# Fitting a minibinder to a DUF2505 protein

The target is a DUF2505 domain-containing protein from Actinomycetota, possibly just one domain of it. Its site is a largely hydrophobic surface of helices, strands and loops, with a few charged side chains.

Target sequence: MATRFSHSARIDAHLETVFASYGDEAFWHDRLAAIGTPDDSLDEFVTTGDSTTVTVTQHIPDEDIPDVARKVLPGRLIIVRTSTYAGFDGNRFTTSARAEAAGGLGIIDGGSESLSEGAAVVESASGQVKVSVPLLGGKLEKLVVSHLTRFFNAETEHLNRWTAEL

Starting minibinder, 77 residues: MRRLRGLSPEQRRRYRERRRRERERLLATGDPAVIAAYAKRDREIALQEKAAYVFYRAGLLSREDLEEIYEELADME

The predicted pose of the binder on its target:
Amino acid sequence: MATRFSHSARIDAHLETVFASYGDEAFWHDRLAAIGTPDDSLDEFVTTGDSTTVTVTQHIPDEDIPDVARKVLPGRLIIVRTSTYAGFDGNRFTTSARAEAAGGLGIIDGGSESLSEGAAVVESASGQVKVSVPLLGGKLEKLVVSHLTRFFNAETEHLNRWTAEL
Amino acid sequence: MRRLRGLSPEQRRRYRERRRRERERLLATGDPAVIAAYAKRDREIALQEKAAYVFYRAGLLSREDLEEIYEELADME
């Protein structure tokens, strides 16, 4: 069974500026440099102007993985996160996102709505965490959810810095 | 499966030692059903260890969370 989450954030920039930032490849390189790891890569950036899709991949070194775990899963451990930013109409846009870990053992998927509120944006996000392992999957889901707010806050802080420096 | 919530560290160690000895005794019978059951259990534990480690490396578990998960998995061996 999956575990649900929700999160709300405020960005002190106009909506069109926030949407344009997600459509700017330089923003993504800046985010990876600021809050990523050396193993992260920007594997896909595709934009039509109206829709932007981004894929980030994290490669996890396998020297720290117990040998028995290597035998039950394919080669390298990766986490792939794909996000799509679309539907901008001057007052709102939406995001959908999916992160997949280790060939589907862990999935985080969800979406958000970003709305203009004066000179700022309020983002309302929700989704779920599913860990497809026996016994402790539900516990792992709840633990992951308990860390998501910190993860999302770091992204919001970066976006606020990025837009303030434009 | 024994209920483990509330056990002291010493009680947990004794529980794990009893389970290990029982496993050795049962496997020594050579019963194919026993061998298959332990092989399945080992695979399931390994999958959980890997999932927990991946989330830890992604910043989605703390070190303390990872250690607790591994201790719980050790109780299941």

Every structure and binding outcome here is predicted by computation, not measured. Each round changes the best binder so far, called the template.

## Round 1

The sequence containing phenylalanine 55 to methionine and glutamate 72 to glutamine is predicted to bind far more loosely. In the template, Phe55 on helix 2 rests against the target's Gly106, Val131 and Val144, while Glu72 on helix 3 pairs with target Lys139. The variant cannot be placed reliably, so the contacts offer no explanation.

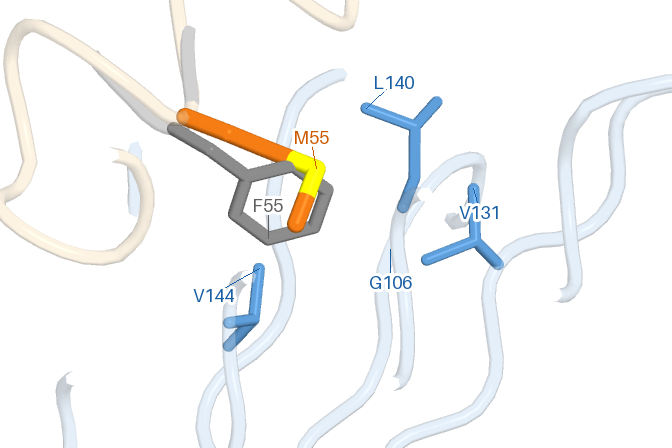
Phe55 to methionine near Gly106, Val131 and Val144, with the variant overlaid on the template's pose, the old side chain gray, the new orange and target residues blue. Dashes in these pictures mark polar contacts in a single prediction; the description keeps to bonds found in a majority of the models.

## Round 2

Should leucine 61 become asparagine and isoleucine 69 phenylalanine, predicted recognition deteriorates sharply. The binder's Leu61, in the loop between helices 2 and 3, and Ile69, on helix 3, both cover target Leu143. The polar asparagine only grazes it and the ring loses it, plausibly leaving a hydrophobic patch poorly covered.

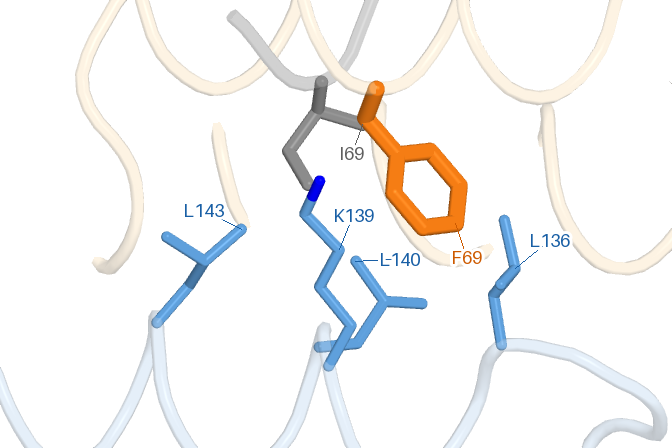
Ile69 to phenylalanine, with target Leu136, Lys139, Leu140 and Leu143.

## Round 3

The form with leucine 60 to asparagine and serine 62 to glutamine is modelled as gripping far less tightly. Loop residue Leu60 touches the target's Val144 and Phe151; asparagine keeps only the valine and brings an amide into greasy surroundings. Binder position 62 also loses its backbone hydrogen bond to target His147. Either could contribute.

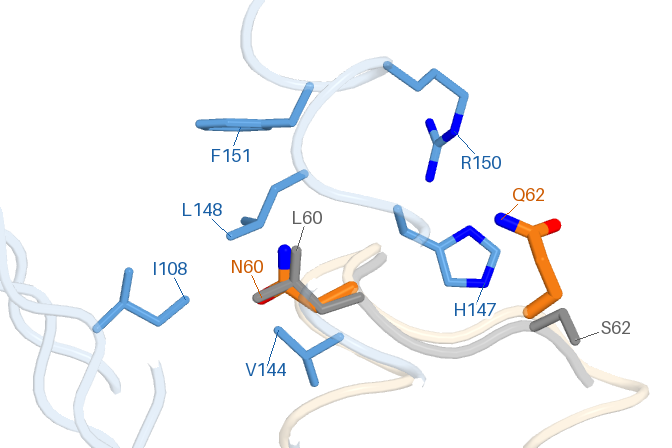
Leu60 to asparagine and Ser62 to glutamine, near target Val144, His147 and Phe151.

## Round 4

If the binder takes on alanine 46 to arginine and leucine 60 to alanine, its predicted engagement is impaired. Position 46 on helix 2 only brushes target Val68 either way. Ala60, like the asparagine before it, falls short of target Phe151, suggesting that hydrophobic reach matters here.

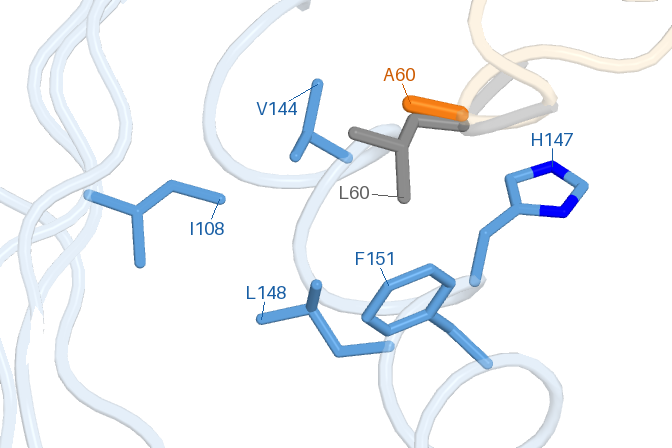
Leu60 to alanine, near target Val144, Leu148 and Phe151.

## Round 5

With glutamate 49 to tyrosine and arginine 57 to lysine in place, predicted binding is stronger. Both lie on helix 2. Where Glu49 hardly reached target Val68, the tyrosine lies against it and Pro66, a natural setting for a ring. Lys57 keeps the salt bridge to target Asp64, giving up a backbone hydrogen bond to Gln58 but touching Pro61. The binder's Tyr53 also gains a hydrogen bond to that proline's backbone. The credit cannot be divided, and both changes enter the template.

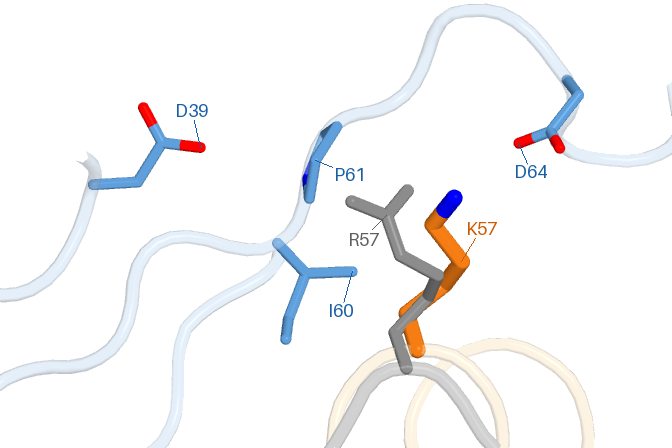
Arg57 to lysine, with target Ile60, Pro61 and Asp64.

## Round 6

Of the template and a variant with tyrosine 53 to arginine and isoleucine 69 to tyrosine, the better predicted binder is the template, by far. The binder's Tyr53 spreads across the target's Ile60, Asp64, Ile65 and Pro66; arginine retains only Ile65, despite the nearby acid. Tyr69 finds a hydrogen bond to the backbone of target Leu136 but, like phenylalanine, abandons Leu143. Lost packing probably dominates.

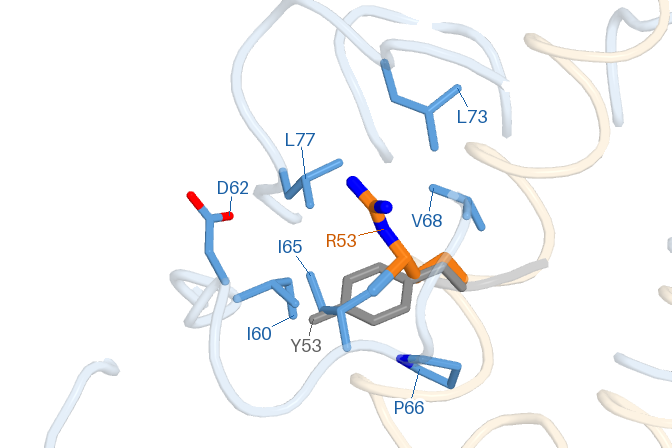
Tyr53 to arginine, near target Ile60, Ile65 and Pro66.

## Round 7

The sequence containing tyrosine 70 to asparagine and glutamate 72 to valine is expected to bind about as tightly as the template, which stays. On helix 3, position 70 lets go of target Pro66, and position 72 trades its salt bridge with target Lys139 for contact with Leu136. Both old contacts look dispensable, though the valine may compensate.

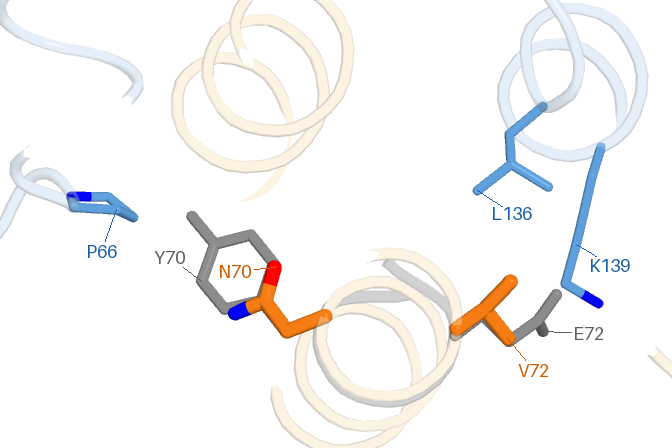
Tyr70 to asparagine and Glu72 to valine, with target Pro66, Leu136 and Lys139.

## Round 8

Should serine 62 become asparagine and glutamate 68 leucine, predicted recognition continues essentially unaltered, and neither change is kept. Asn62 leans on target His147 without the backbone hydrogen bond, and Leu68 on helix 3 forfeits a salt bridge to target Lys139. These polar links seem to matter little, which casts suspicion on Asn60 in round 3.

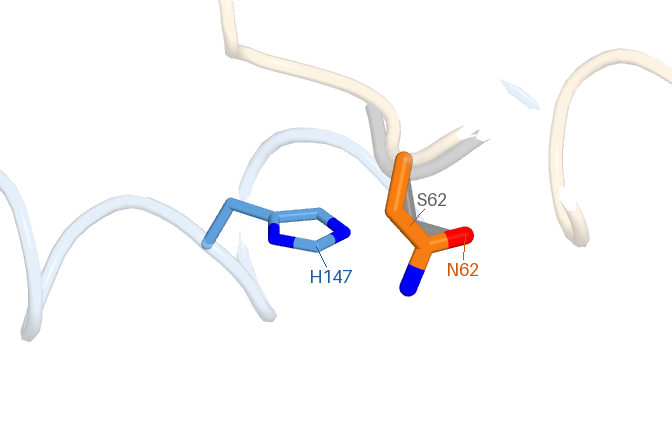
Ser62 to asparagine, beside target His147.

## Round 9

The form with leucine 47 to phenylalanine and leucine 60 to methionine is predicted to grip less tightly. On helix 2, Phe47 keeps target Val72 and adds Leu73. Met60 extends beyond target Val144 to Leu148 and Phe151. Both touch more than before, so the contacts do not explain the decline.

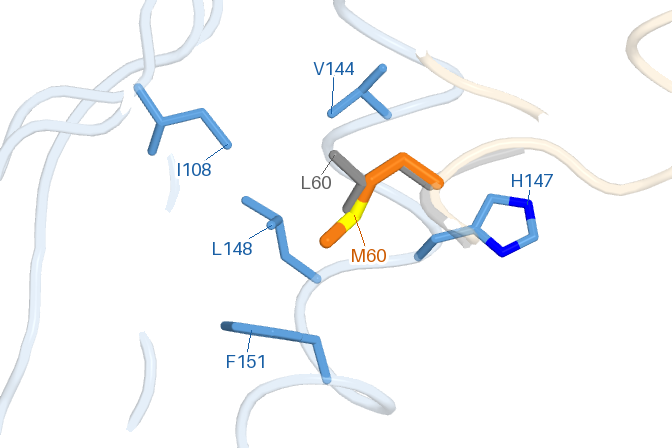
Leu60 to methionine, near target Val144, Leu148 and Phe151.

## Round 10

If the binder takes on phenylalanine 55 to tryptophan and leucine 61 to tryptophan, its modelled engagement is severely impaired. Trp55 leaves the target's Val131 and Leu140 for Ile79, Ala101 and Ile108, while Trp61 spreads from target Leu143 onto Leu140, Val144 and His147. Across the interface, the binder's Tyr49 loses target Pro66, hinting that the extra bulk disturbs the fit.

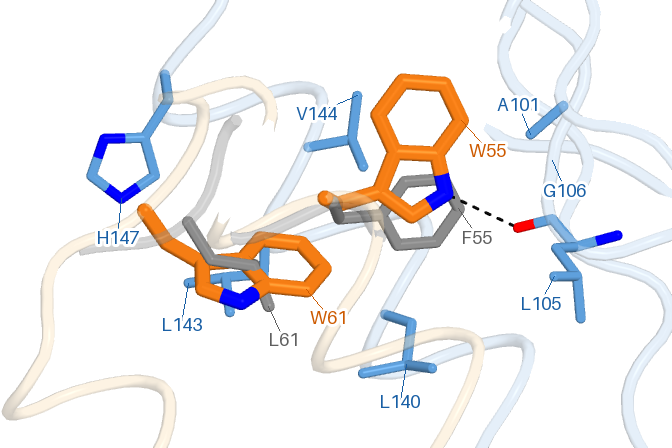
Phe55 and Leu61 to tryptophan, near target Ala101, Leu140, Leu143 and Val144.

## Round 11

With glutamine 48 to alanine and aspartate 65 to glutamate in place, computed binding is stronger. Gln48 on helix 2 donated hydrogen bonds to the target backbone at Pro134 and Leu136; alanine merely skims that loop. The longer Glu65 on helix 3 keeps its hydrogen bond to target His147 and now lies against it too. Meanwhile the binder's Tyr53 gains target Asp62 and Leu77, although its Lys57 loses the salt bridge to target Asp64. The binder may simply settle better, through either change. Both join the template.

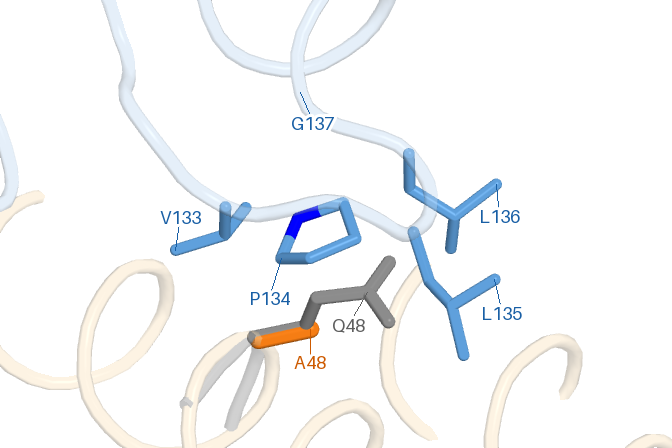
Gln48 to alanine, beside the target loop from Val133 to Gly137.

## Round 12

Of the template and a variant with lysine 50 to valine and phenylalanine 55 to leucine, neither is predicted to bind better, so the template stands. Lys50 on helix 2 hydrogen-bonds to the target backbone at Ala69, Val72 and Pro74; valine offers only nonpolar contact, with Ala69, Leu73 and Leu105. Leu55 loses target Gly106 and Val131 but keeps Leu140 and Val144, so a ring appears optional there.

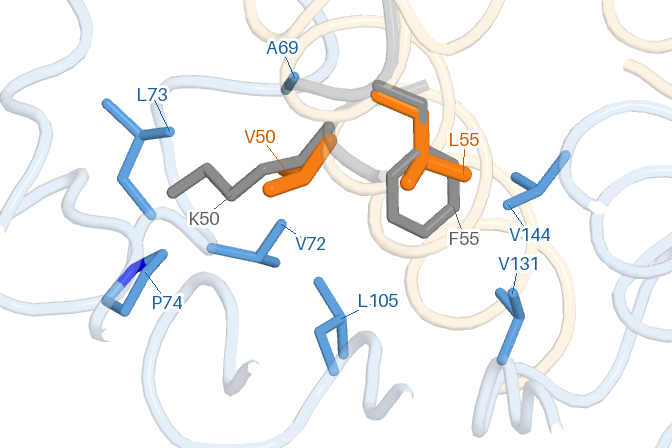
Lys50 to valine and Phe55 to leucine, near target Ala69, Leu73, Leu105 and Val144.

## Round 13

The sequence containing leucine 47 to phenylalanine and tyrosine 53 to asparagine is predicted to bind far more loosely. Phe47 swaps target Val133 for Leu105, and the binder's Lys50 loses hydrogen bonds. Asn53 retains only target Ile65 from the tyrosine's broad footprint. The echo of round 6 implicates the missing ring, though Phe47 may add to the loss.

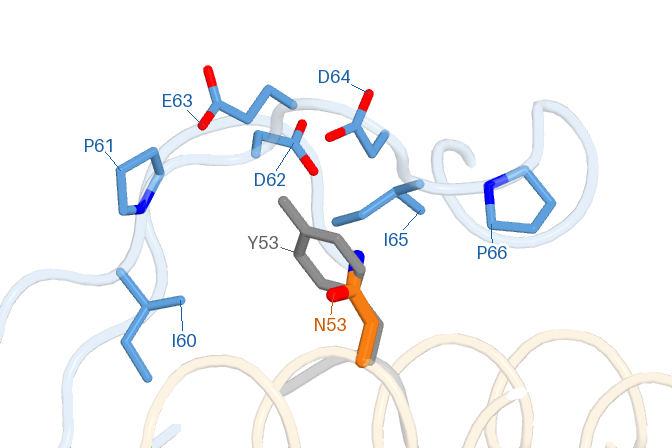
Tyr53 to asparagine, beside target residues Ile60 to Pro66.

## Round 14

Should leucine 60 become methionine and glutamate 72 glutamine, predicted recognition is about the same, and the template remains. Met60 holds target Val144 and Phe151 and adds Leu148, while Gln72 replaces the salt bridge to target Lys139 with a hydrogen bond. Their tolerance here points toward Phe47 in round 9 and Met55 in round 1, although the templates differ.

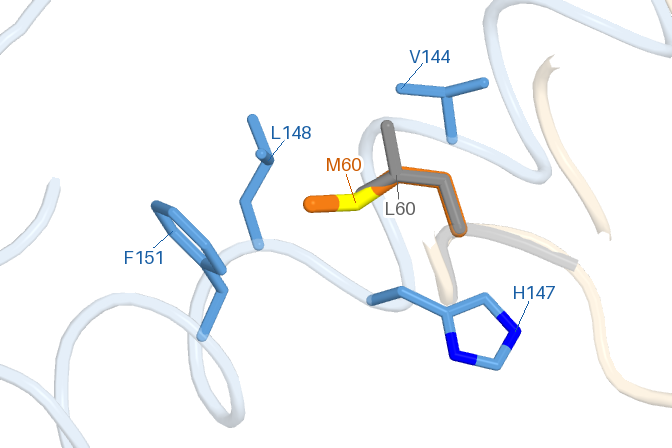
Leu60 to methionine, with target Val144, His147, Leu148 and Phe151.

## Round 15

The form with lysine 50 to leucine and tyrosine 53 to tryptophan is modelled as gripping about as tightly, and is not adopted. Leu50 makes no hydrogen bonds but nestles among the target's Ala69, Val72, Leu73 and Leu105. Trp53 drops the bond to target Pro61 yet still covers Ile60, Asp64, Ile65 and Pro66. Aromatic surface seems to count for more than the hydroxyl.

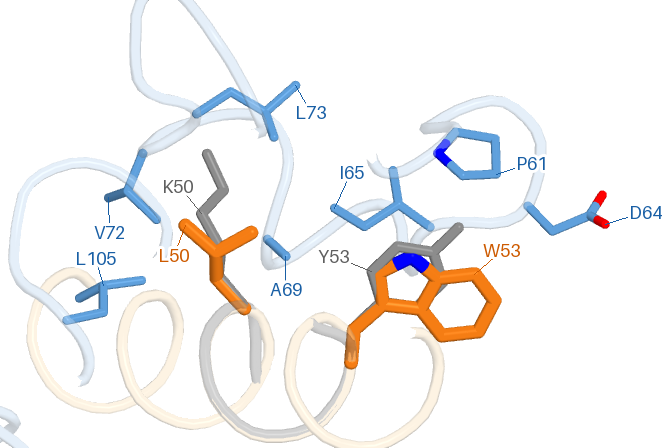
Lys50 to leucine and Tyr53 to tryptophan, near target Asp64, Ile65, Val72 and Leu105.

## Round 16

If the binder takes on glutamate 44 to methionine and lysine 57 to aspartate, its predicted engagement is badly impaired. Met44 on helix 2 touches target Pro134 and Leu135, as glutamate did. Asp57 keeps target Ile60 and gains hydrogen bonds to Gln58, but places an acid near the target's Asp64. Repulsion is a plausible cause, though Met44 is never tested alone.

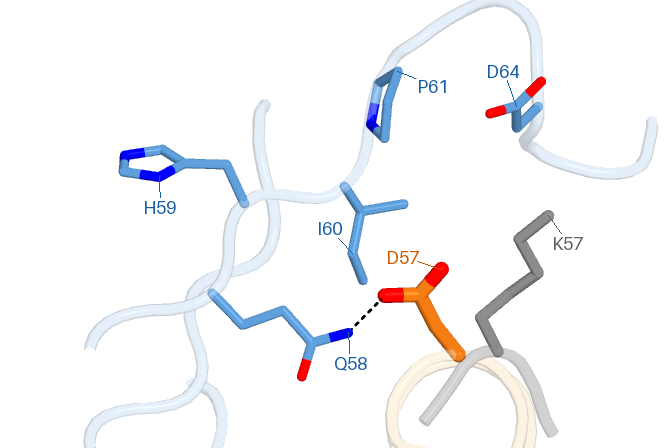
Lys57 to aspartate, near target Gln58, Ile60 and Asp64.

## The resulting binder

The best design is the round 11 template, carrying Ala48, Tyr49, Lys57 and Glu65. It is predicted to bind far better than the start, with a confidently modelled interface.

Final sequence: MRRLRGLSPEQRRRYRERRRRERERLLATGDPAVIAAYAKRDREIALAYKAAYVFYKAGLLSREELEEIYEELADME

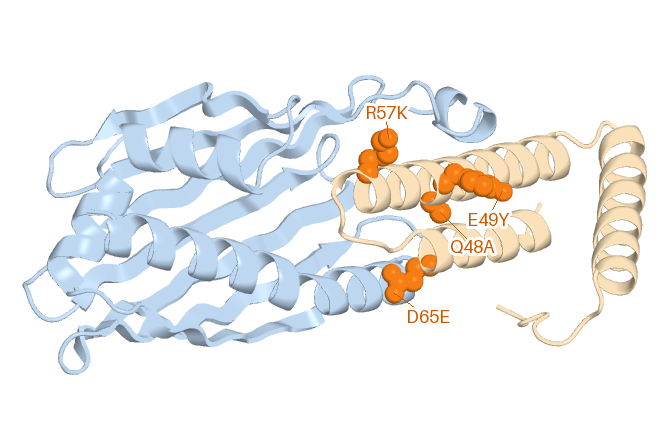
The final complex, with the target pale blue, the binder pale orange and side chains that differ from the start as orange spheres.

## What this target wants

The predictions favor well-fitted hydrophobic coverage, though paired changes make each assignment an inference. On helix 2, they favor an aromatic at binder position 53 over the target's Ile60 to Pro66 stretch, tyrosine at 49 against target Pro66 and Val68, and phenylalanine or leucine at 55 against target Leu140 and Val144. Beyond it, they favor leucine or methionine at 60, reaching target Phe151, and the aliphatic Leu61 and Ile69 over target Leu143. Alanine at 48, lysine at 57 and glutamate at 65 belong to the preferred combination, while binder positions 50, 62, 68, 70 and 72 tolerate alternatives.

The predictions argue against arginine or asparagine at binder position 53, short or polar residues at 60, asparagine at 61, methionine at 55, rings at 47 or 69, paired tryptophans at 55 and 61, and an acid at 57. Here, extra contacts appear to help only when the surrounding fit survives.